The target was a nuclease from Saccharibacter floricola.

Target sequence: MQNKPHPLTIIARKYNITMTPHELETILTEIGLSNSALARHVNRSEGNVRQWRKGVSKIPDDVAEWLREYHYFFQKNPPPQRKG

Starting minibinder: SPSPAAAAFEAERRRPLREMMEVAASPAISQSPEELQRGLERLKELIRRLKAIAEEQVRQGVDPAGSESAVEDAEQLLAELQQ

Structure prediction before any mutation:
């Protein structure tokens, strides 16, 4: 498996594009991560996640990068759906 | 360090690039042909905005390489989403 970064990760790094609360909310809604689940994955507190979603504190760049890459994988590999 | 004019153009291109990232993050772009087409058209508009920034840099005598690089990276993103 290749460890190529997603084009969005390349753009974010190269042009210094920080993750906004809006982008965070959109990603979390699509992939279905709760505040507690996100906090566990990135080894932070739920309070940190709430502050990020409110725009009170900056979303750490490592968290943003992980979320963008995880979200890209999710979009390319959507969960199976029941027919009907 | 970049001149004040070059720094201003660098800051100016961040907004369309950020908007592109938000369009690409939308779940609708991967689930509906109509929403995919709307997202692709939005990305094309944002690429036009980056090109306009590069053109204005040329008119002002500011090296447009950073904005031209942004256009190339944005076109690569557009191509990736069209697959």
């Amino acid at each position: 498996m290749q460890n190529k970064p997603h084009p969005l990760t390349i753009i974010a790094r190269k042009y210094n594009i920080t993750m906004t609360p809006h982008e965070l909310e959109t990603i979390l809604t699509e992939i279905g991560l709760s505040n507690s689940a996100l906090a566990r994955h990135v080894n932070r507190s739920e309070g940190n996640v709430r502050q990020w979603r409110k725009g009170v504190s900056k979303i750490p760049d490592d968290v943003a990068e992980w979320l963008r890459e995880y979200h890209y994988f999710f979009q390319k590999n959507p969960p199976p759906q029941r027919k009907g | 360090s970049p001149s004040p004019a070059a720094a201003a153009f660098e800051a100016e291109r961040r907004r369309p690039l950020r908007e592109m990232m938000e369009v690409a993050a939308s779940p609708a772009i991967s689930q509906s042909p109509e929403e995919l087409q709307r997202g692709l058209e939005r990305l094309k508009e944002l690429i036009r905005r980056l090109k306009a920034i590069a053109e204005e840099q040329v008119r002002q005598g500011v090296d447009p390489a950073g904005s031209e690089s942004a256009v190339e990276d944005a076109e690569q993103l557009l191509a990736e989403l069209q697959q």

All structures and effects described here came from computation, and none was measured by experiment.

## Variant 1: A25V/S69N

With A25V/S69N, predicted affinity was essentially unchanged, and the starting design remained the baseline. In the binder's first helix, A25 had only grazed the target, whereas valine rested against target T26, I27 and H71. In the fourth helix, asparagine kept the backbone hydrogen bond to target Y15 but lost serine's side-chain bonds to K14 and Y15. The gain and loss may have cancelled.

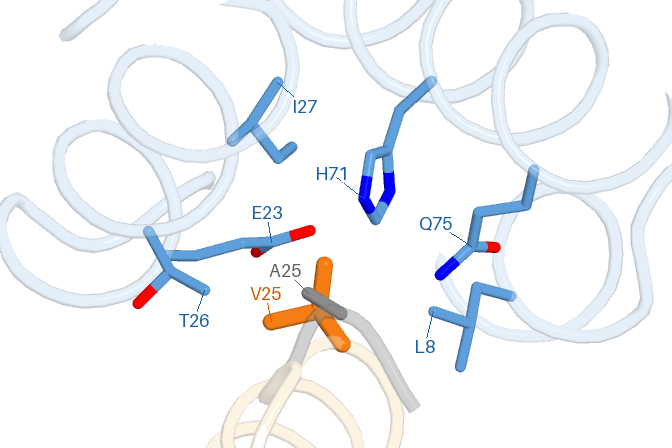
A25V beside target L8, E23, T26, I27, H71 and Q75, with the old side chain gray, the new one orange and target residues blue. Here and below, any dashes link polar atoms that lie close in one sampled model; the description keeps to bonds found in a majority of the models.

## Variant 2: R18L/A25M

R18L/A25M weakened the modelled interaction and was dropped. Binder R18, in the first helix, had lain against target I17 and T20, and leucine reached only T20. Methionine at 25 met target E23, T26, I27 and H71 and made a backbone hydrogen bond to Q75, but binder L77 lost target I11. Either the shorter reach at 18 or the bulk at 25 could have been responsible.

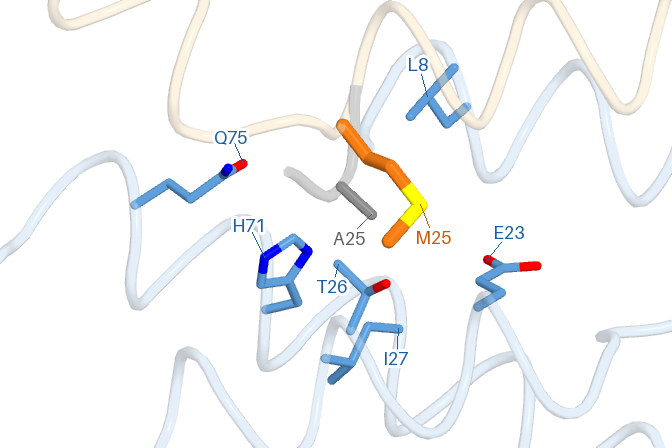
A25M with target L8, E23, T26, I27, H71 and Q75.

## Variant 3: M21Q/A24I

The M21Q/A24I variant was expected to be a weaker binder and was not kept. M21, in the binder's first helix, had nestled among target L8, A12, I17 and R68. Glutamine hydrogen-bonded to R68 and the L8 backbone but lost A12, while isoleucine at 24 made the same contacts as alanine. Burying an amide in a largely nonpolar site may have cost more than its hydrogen bonds repaid.

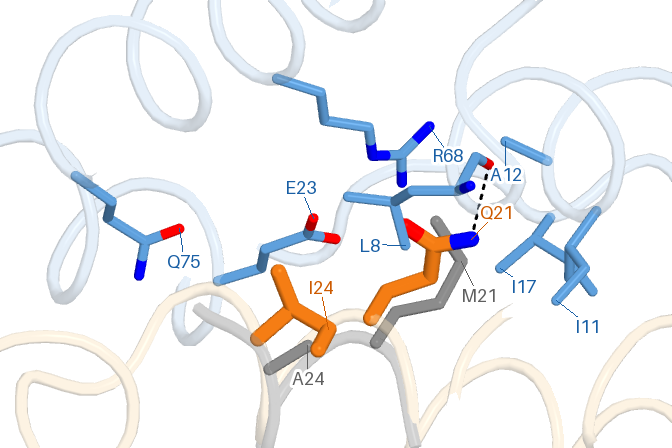
M21Q/A24I with target L8, I11, A12, I17, E23, R68 and Q75.

## Variant 4: M21I

Predicted affinity rose with M21I, which became the baseline. Isoleucine retained target L8, A12 and I17 and added I11, although the R68 contact was absent in this model. Branched and less flexible than methionine, it probably fitted this hydrophobic patch more snugly.

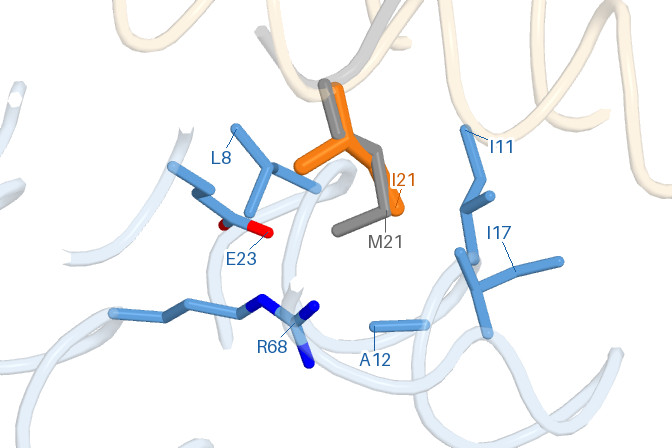
M21I among target L8, I11, A12, I17, E23 and R68.

## Variant 5: S69W/L77Q

S69W/L77Q, both in the binder's fourth helix, lowered predicted affinity and was set aside. Tryptophan kept only the backbone bond to target Y15, giving up serine's side-chain bonds to K14 and Y15. L77 had covered target P7 and I11, whereas glutamine touched only L8. Since variant 1 had lost the same serine bonds without a net penalty, suspicion fell on tryptophan's bulk or the loss of nonpolar cover at 77.

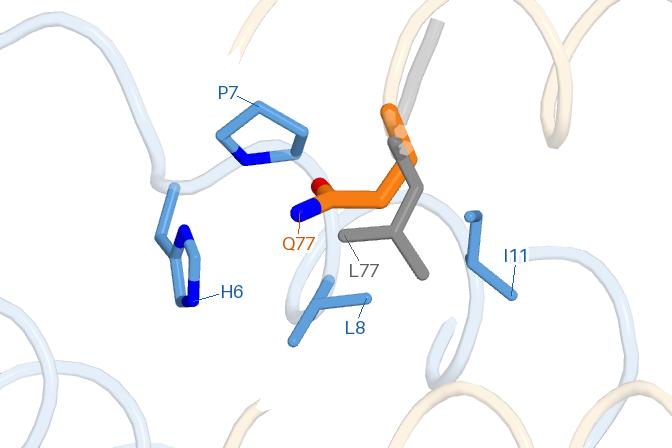
L77Q with target H6, P7, L8 and I11.

## Variant 6: A5L/A24V

The modelled interaction got stronger with A5L/A24V, and both first-helix mutations entered the baseline. Position 5 had no lasting target contact as either residue. A24 had only brushed target L8 and Q75 in the preceding baseline, while valine settled against L8 and made a backbone hydrogen bond to Q75, as did nearby binder S26. Better filling beside L8 was a plausible cause, though neither mutation was tried alone.

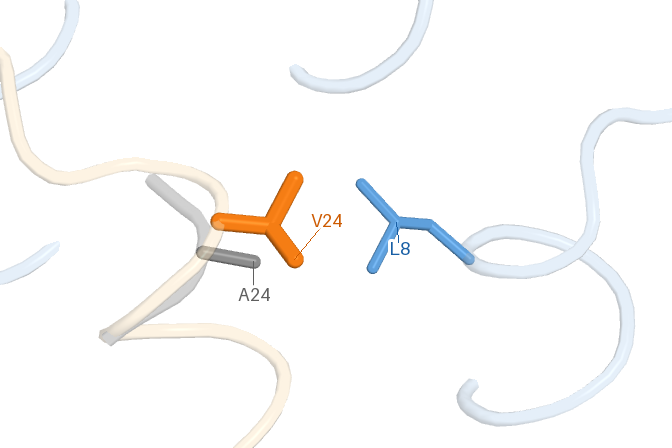
A24V next to target L8.

## Variant 7: E75K

E75K left predicted affinity about where it was and was not adopted. Neither glutamate nor lysine at this position in the binder's fourth helix made a persistent target contact, which probably explained why reversing the charge mattered so little.

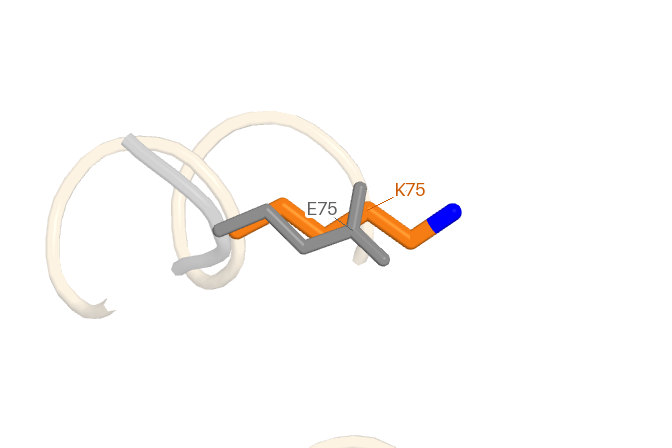
E75K, with no target residue close enough to be drawn.

## Variant 8: P27A/A74F

Predicted affinity fell sharply with P27A/A74F, and the pair was discarded. P27, in the binder's second helix, had leaned on target E30, and A74, in the fourth, had lightly touched target I11. The variant could not be placed reliably on the target, so its contacts were unknown. Losing proline's rigidity or forcing a ring into an alanine-sized space were both possible causes.

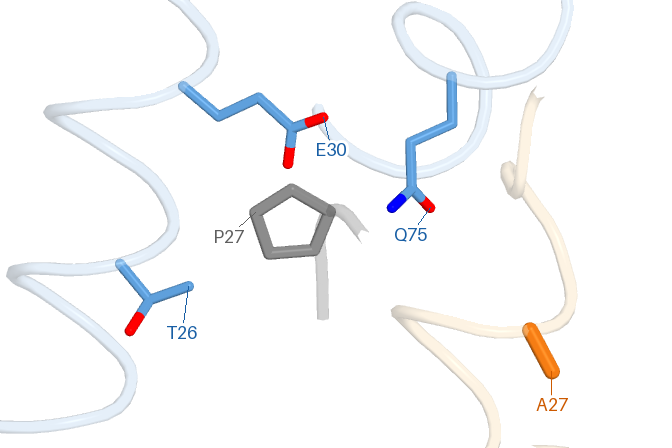
P27A near target T26, E30 and Q75, with the variant laid onto the earlier design's pose.

## Variant 9: E22L/A70Y

E22L/A70Y was expected to be a much weaker binder, and the baseline stood. E22, in the binder's first helix, had only skirted target T20 and H22. A70, in the fourth, had sat directly against target Y15 and made a backbone hydrogen bond to it. No dependable complex emerged. A tyrosine may have been too large for so close an approach, though E22L could also have contributed.

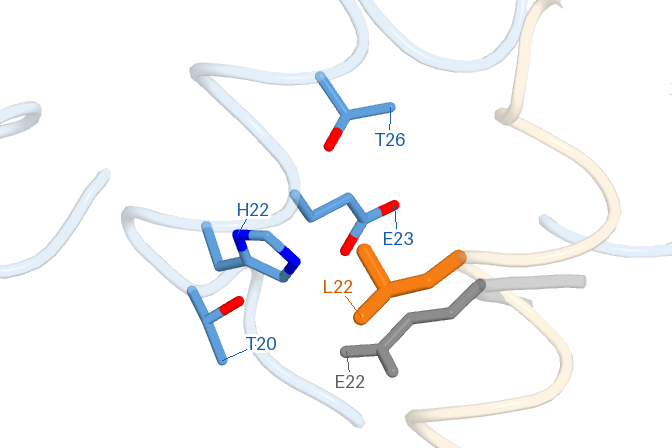
E22L with target T20, H22, E23 and T26.

## Variant 10: P27T/I29Q

With P27T/I29Q, both in the binder's second helix, predicted affinity decreased, so neither was retained. Threonine lost proline's contact with target E30, which glutamine at 29 picked up; the original isoleucine had only grazed target Q75. Elsewhere, binder L17 lost target I11, I21 lost R68, and V24 lost its backbone bond to Q75. These losses suggested that the mutations had unsettled the neighboring first helix.

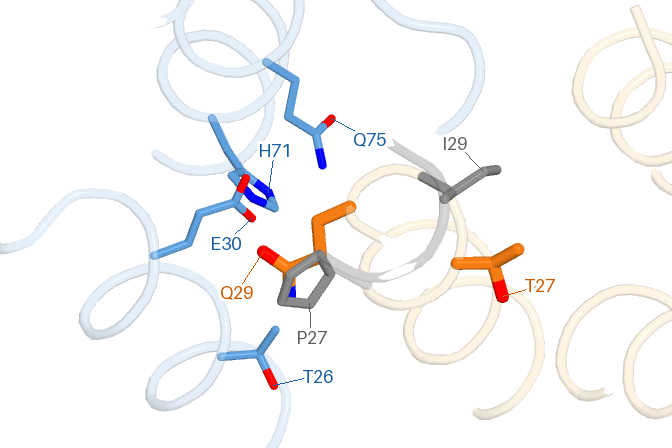
P27T/I29Q with target T26, E30, H71 and Q75.

## Variant 11: L17K

The single mutation L17K made the modelled interaction weaker and was not carried forward. From the binder's first helix, leucine had fitted between target I11, Y15 and I17. Lysine lay against target K14 and Y15 instead, and the binder adopted a different pose. A charged side chain was probably a poor match for the hydrophobic site that leucine had filled.

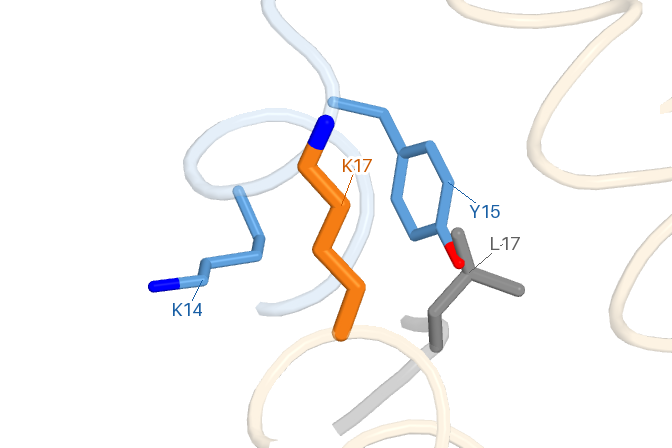
L17K with target K14 and Y15, the old binder laid onto the new pose.

## Variant 12: S32G/Q76D

S32G/Q76D increased predicted affinity and became the baseline. Position 32, in a binder loop, stayed clear of the target before and after. In the fourth helix, Q76 had made no regular contact and aspartate only brushed target P7, while the binder's terminal Q83 gained a backbone hydrogen bond to target K76. These small differences did not clearly explain the gain or assign it to either mutation.

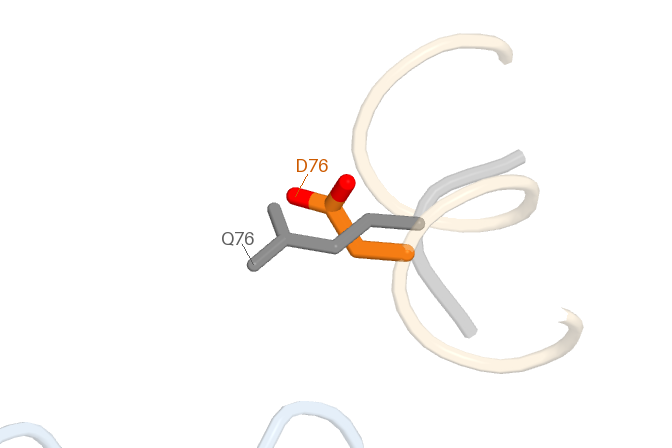
Q76D, with no target residue near enough to be shown.

## Variant 13: R13Y/A70K

The modelled interaction became far weaker with R13Y/A70K, which was abandoned. Both binder positions bordered target Y15, R13 marginally from the first helix and A70 closely from the fourth. The variant had no trustworthy placement on the target. As in variant 9, a larger residue at 70 may have crowded Y15, but the accompanying mutation again left the cause open.

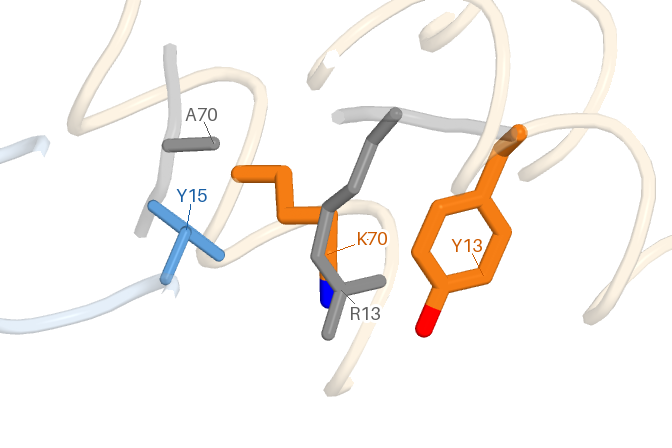
R13Y/A70K beside target Y15.

## Variant 14: A25L

A25L alone brought a steep fall in predicted affinity, so alanine stayed. Leucine pressed against target E23, I27 and H71, which alanine had merely skimmed. However, binder R14 and S69 each lost a hydrogen bond to target Y15, and binder E80 lost target Y72. The extra bulk probably wedged the partners apart, a reading consistent with the neutral variant carrying valine and the weaker one carrying methionine.

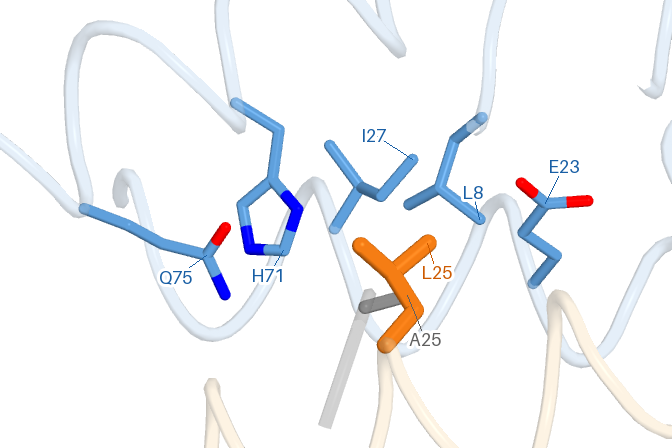
A25L with target L8, E23, I27, H71 and Q75.

## Variant 15: I21Y/A74I

The I21Y/A74I variant was predicted to bind much more weakly and was rejected. In the baseline, binder I21 contacted target L8, I11, A12, I17 and R68. Tyrosine hydrogen-bonded to target E23 and R68 but gave up I11 and A12, and isoleucine at 74 lost alanine's faint touch on I11. The pose shifted, separating binder R14 from target Y15 and I17, and binder L17 from I11. As with glutamine at 21, new polar bonds apparently failed to replace a close nonpolar fit, though A74I may have shared the blame.

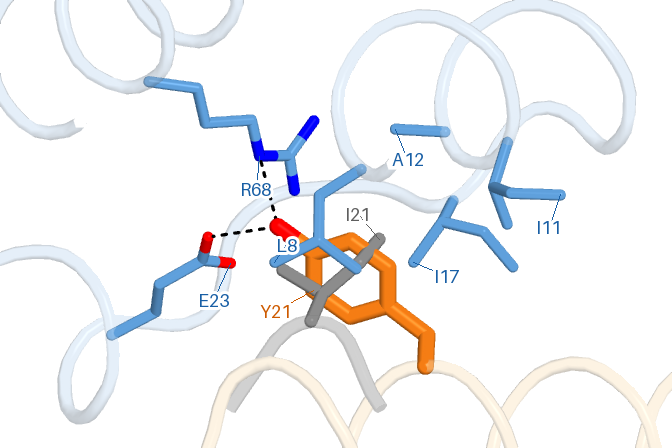
I21Y among target L8, I11, A12, I17, E23 and R68.

## Variant 16: L77I/E80A

Predicted affinity dropped markedly with L77I/E80A in the binder's fourth helix, and the baseline was unchanged. Isoleucine touched the same target residues as leucine: P7, L8 and I11. Alanine at 80 lost glutamate's packing against target P7 and Y72, making a backbone hydrogen bond to Y72 instead. Binder I21 also lost target I11 and A12, and Q83 lost its bond to K76. Either the new branching at 77 or the shortening at 80 may have altered how the helices sat.

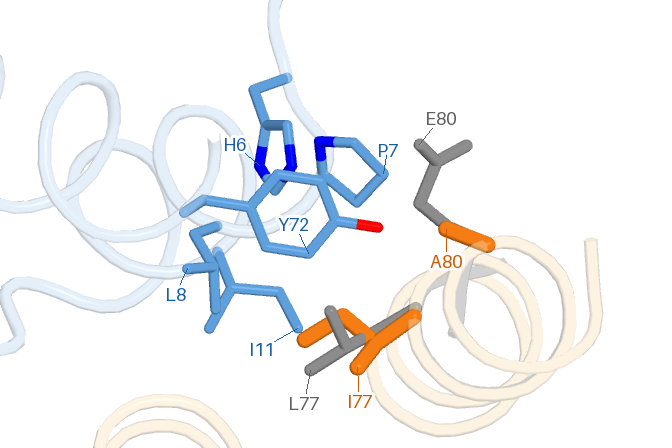
L77I/E80A with target H6, P7, L8, I11 and Y72.

## Variant 17: P27V/A70E

P27V/A70E greatly weakened the modelled interaction and was not taken up. It replaced the binder proline beside target E30 and the alanine against target Y15, and no credible binding arrangement was found. Both positions had already featured in variants predicted to be weaker, so either could account for the result.

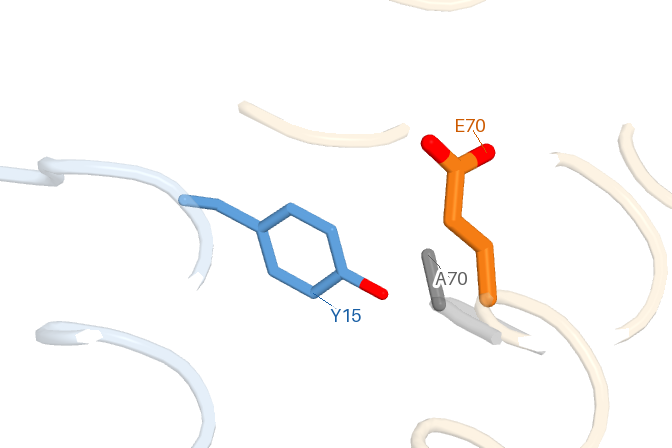
A70E next to target Y15.

## What the target asked of a binder

The best design was variant 12, which carried A5L/M21I/A24V/S32G/Q76D. It had a confidently modelled interface and was expected to be a far stronger binder than the starting design.

Final sequence: SPSPLAAAFEAERRRPLREMIEVVASPAISQGPEELQRGLERLKELIRRLKAIAEEQVRQGVDPAGSESAVEDAEDLLAELQQ

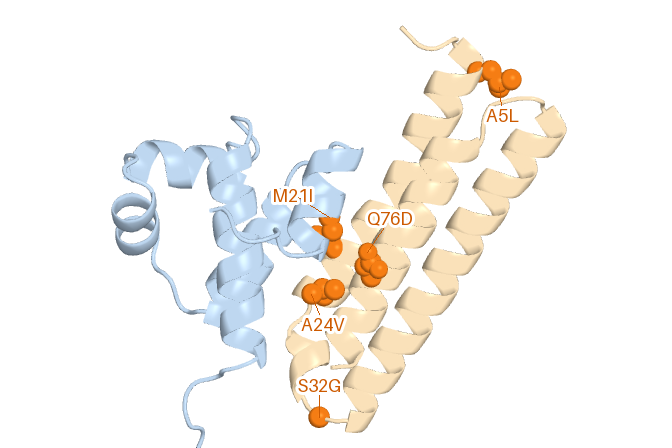
The final complex, with the target pale blue, the binder pale orange and side chains that differ from the start as orange spheres.

The predictions favored aliphatic side chains over the target's hydrophobic patch of P7, L8, I11, A12 and I17. Binder L17, I21 and V24 covered it from the first helix, and L77 from the fourth. The clearest single-mutation evidence was for isoleucine over methionine at 21 and leucine over lysine at 17. Variants with polar groups at 21 or 77 were predicted to be weaker, even when they made new hydrogen bonds.

Around target K14 and Y15, the preferred models combined a small residue with polar partners. Binder A70 lay against Y15, D73 formed a salt bridge to K14 and a hydrogen bond to Y15, and R14 bonded to the Y15 backbone. Binder S69 bonded to both target residues, although asparagine was tolerated there alongside A25V. At the margins, binder R18 lay along target I17 and T20, P27 met E30, and E80 rested on P7 and Y72.

The predictions argued against bulk at binder position 25, where leucine alone was costly despite closer local contact. They also favored keeping A70, P27 and A74, and the L77/E80 pair, with the caveat that these were changed only in double mutants. Overall, they favored modest improvements in nonpolar fit and disfavored larger or polar replacements that disturbed the contacts already in place.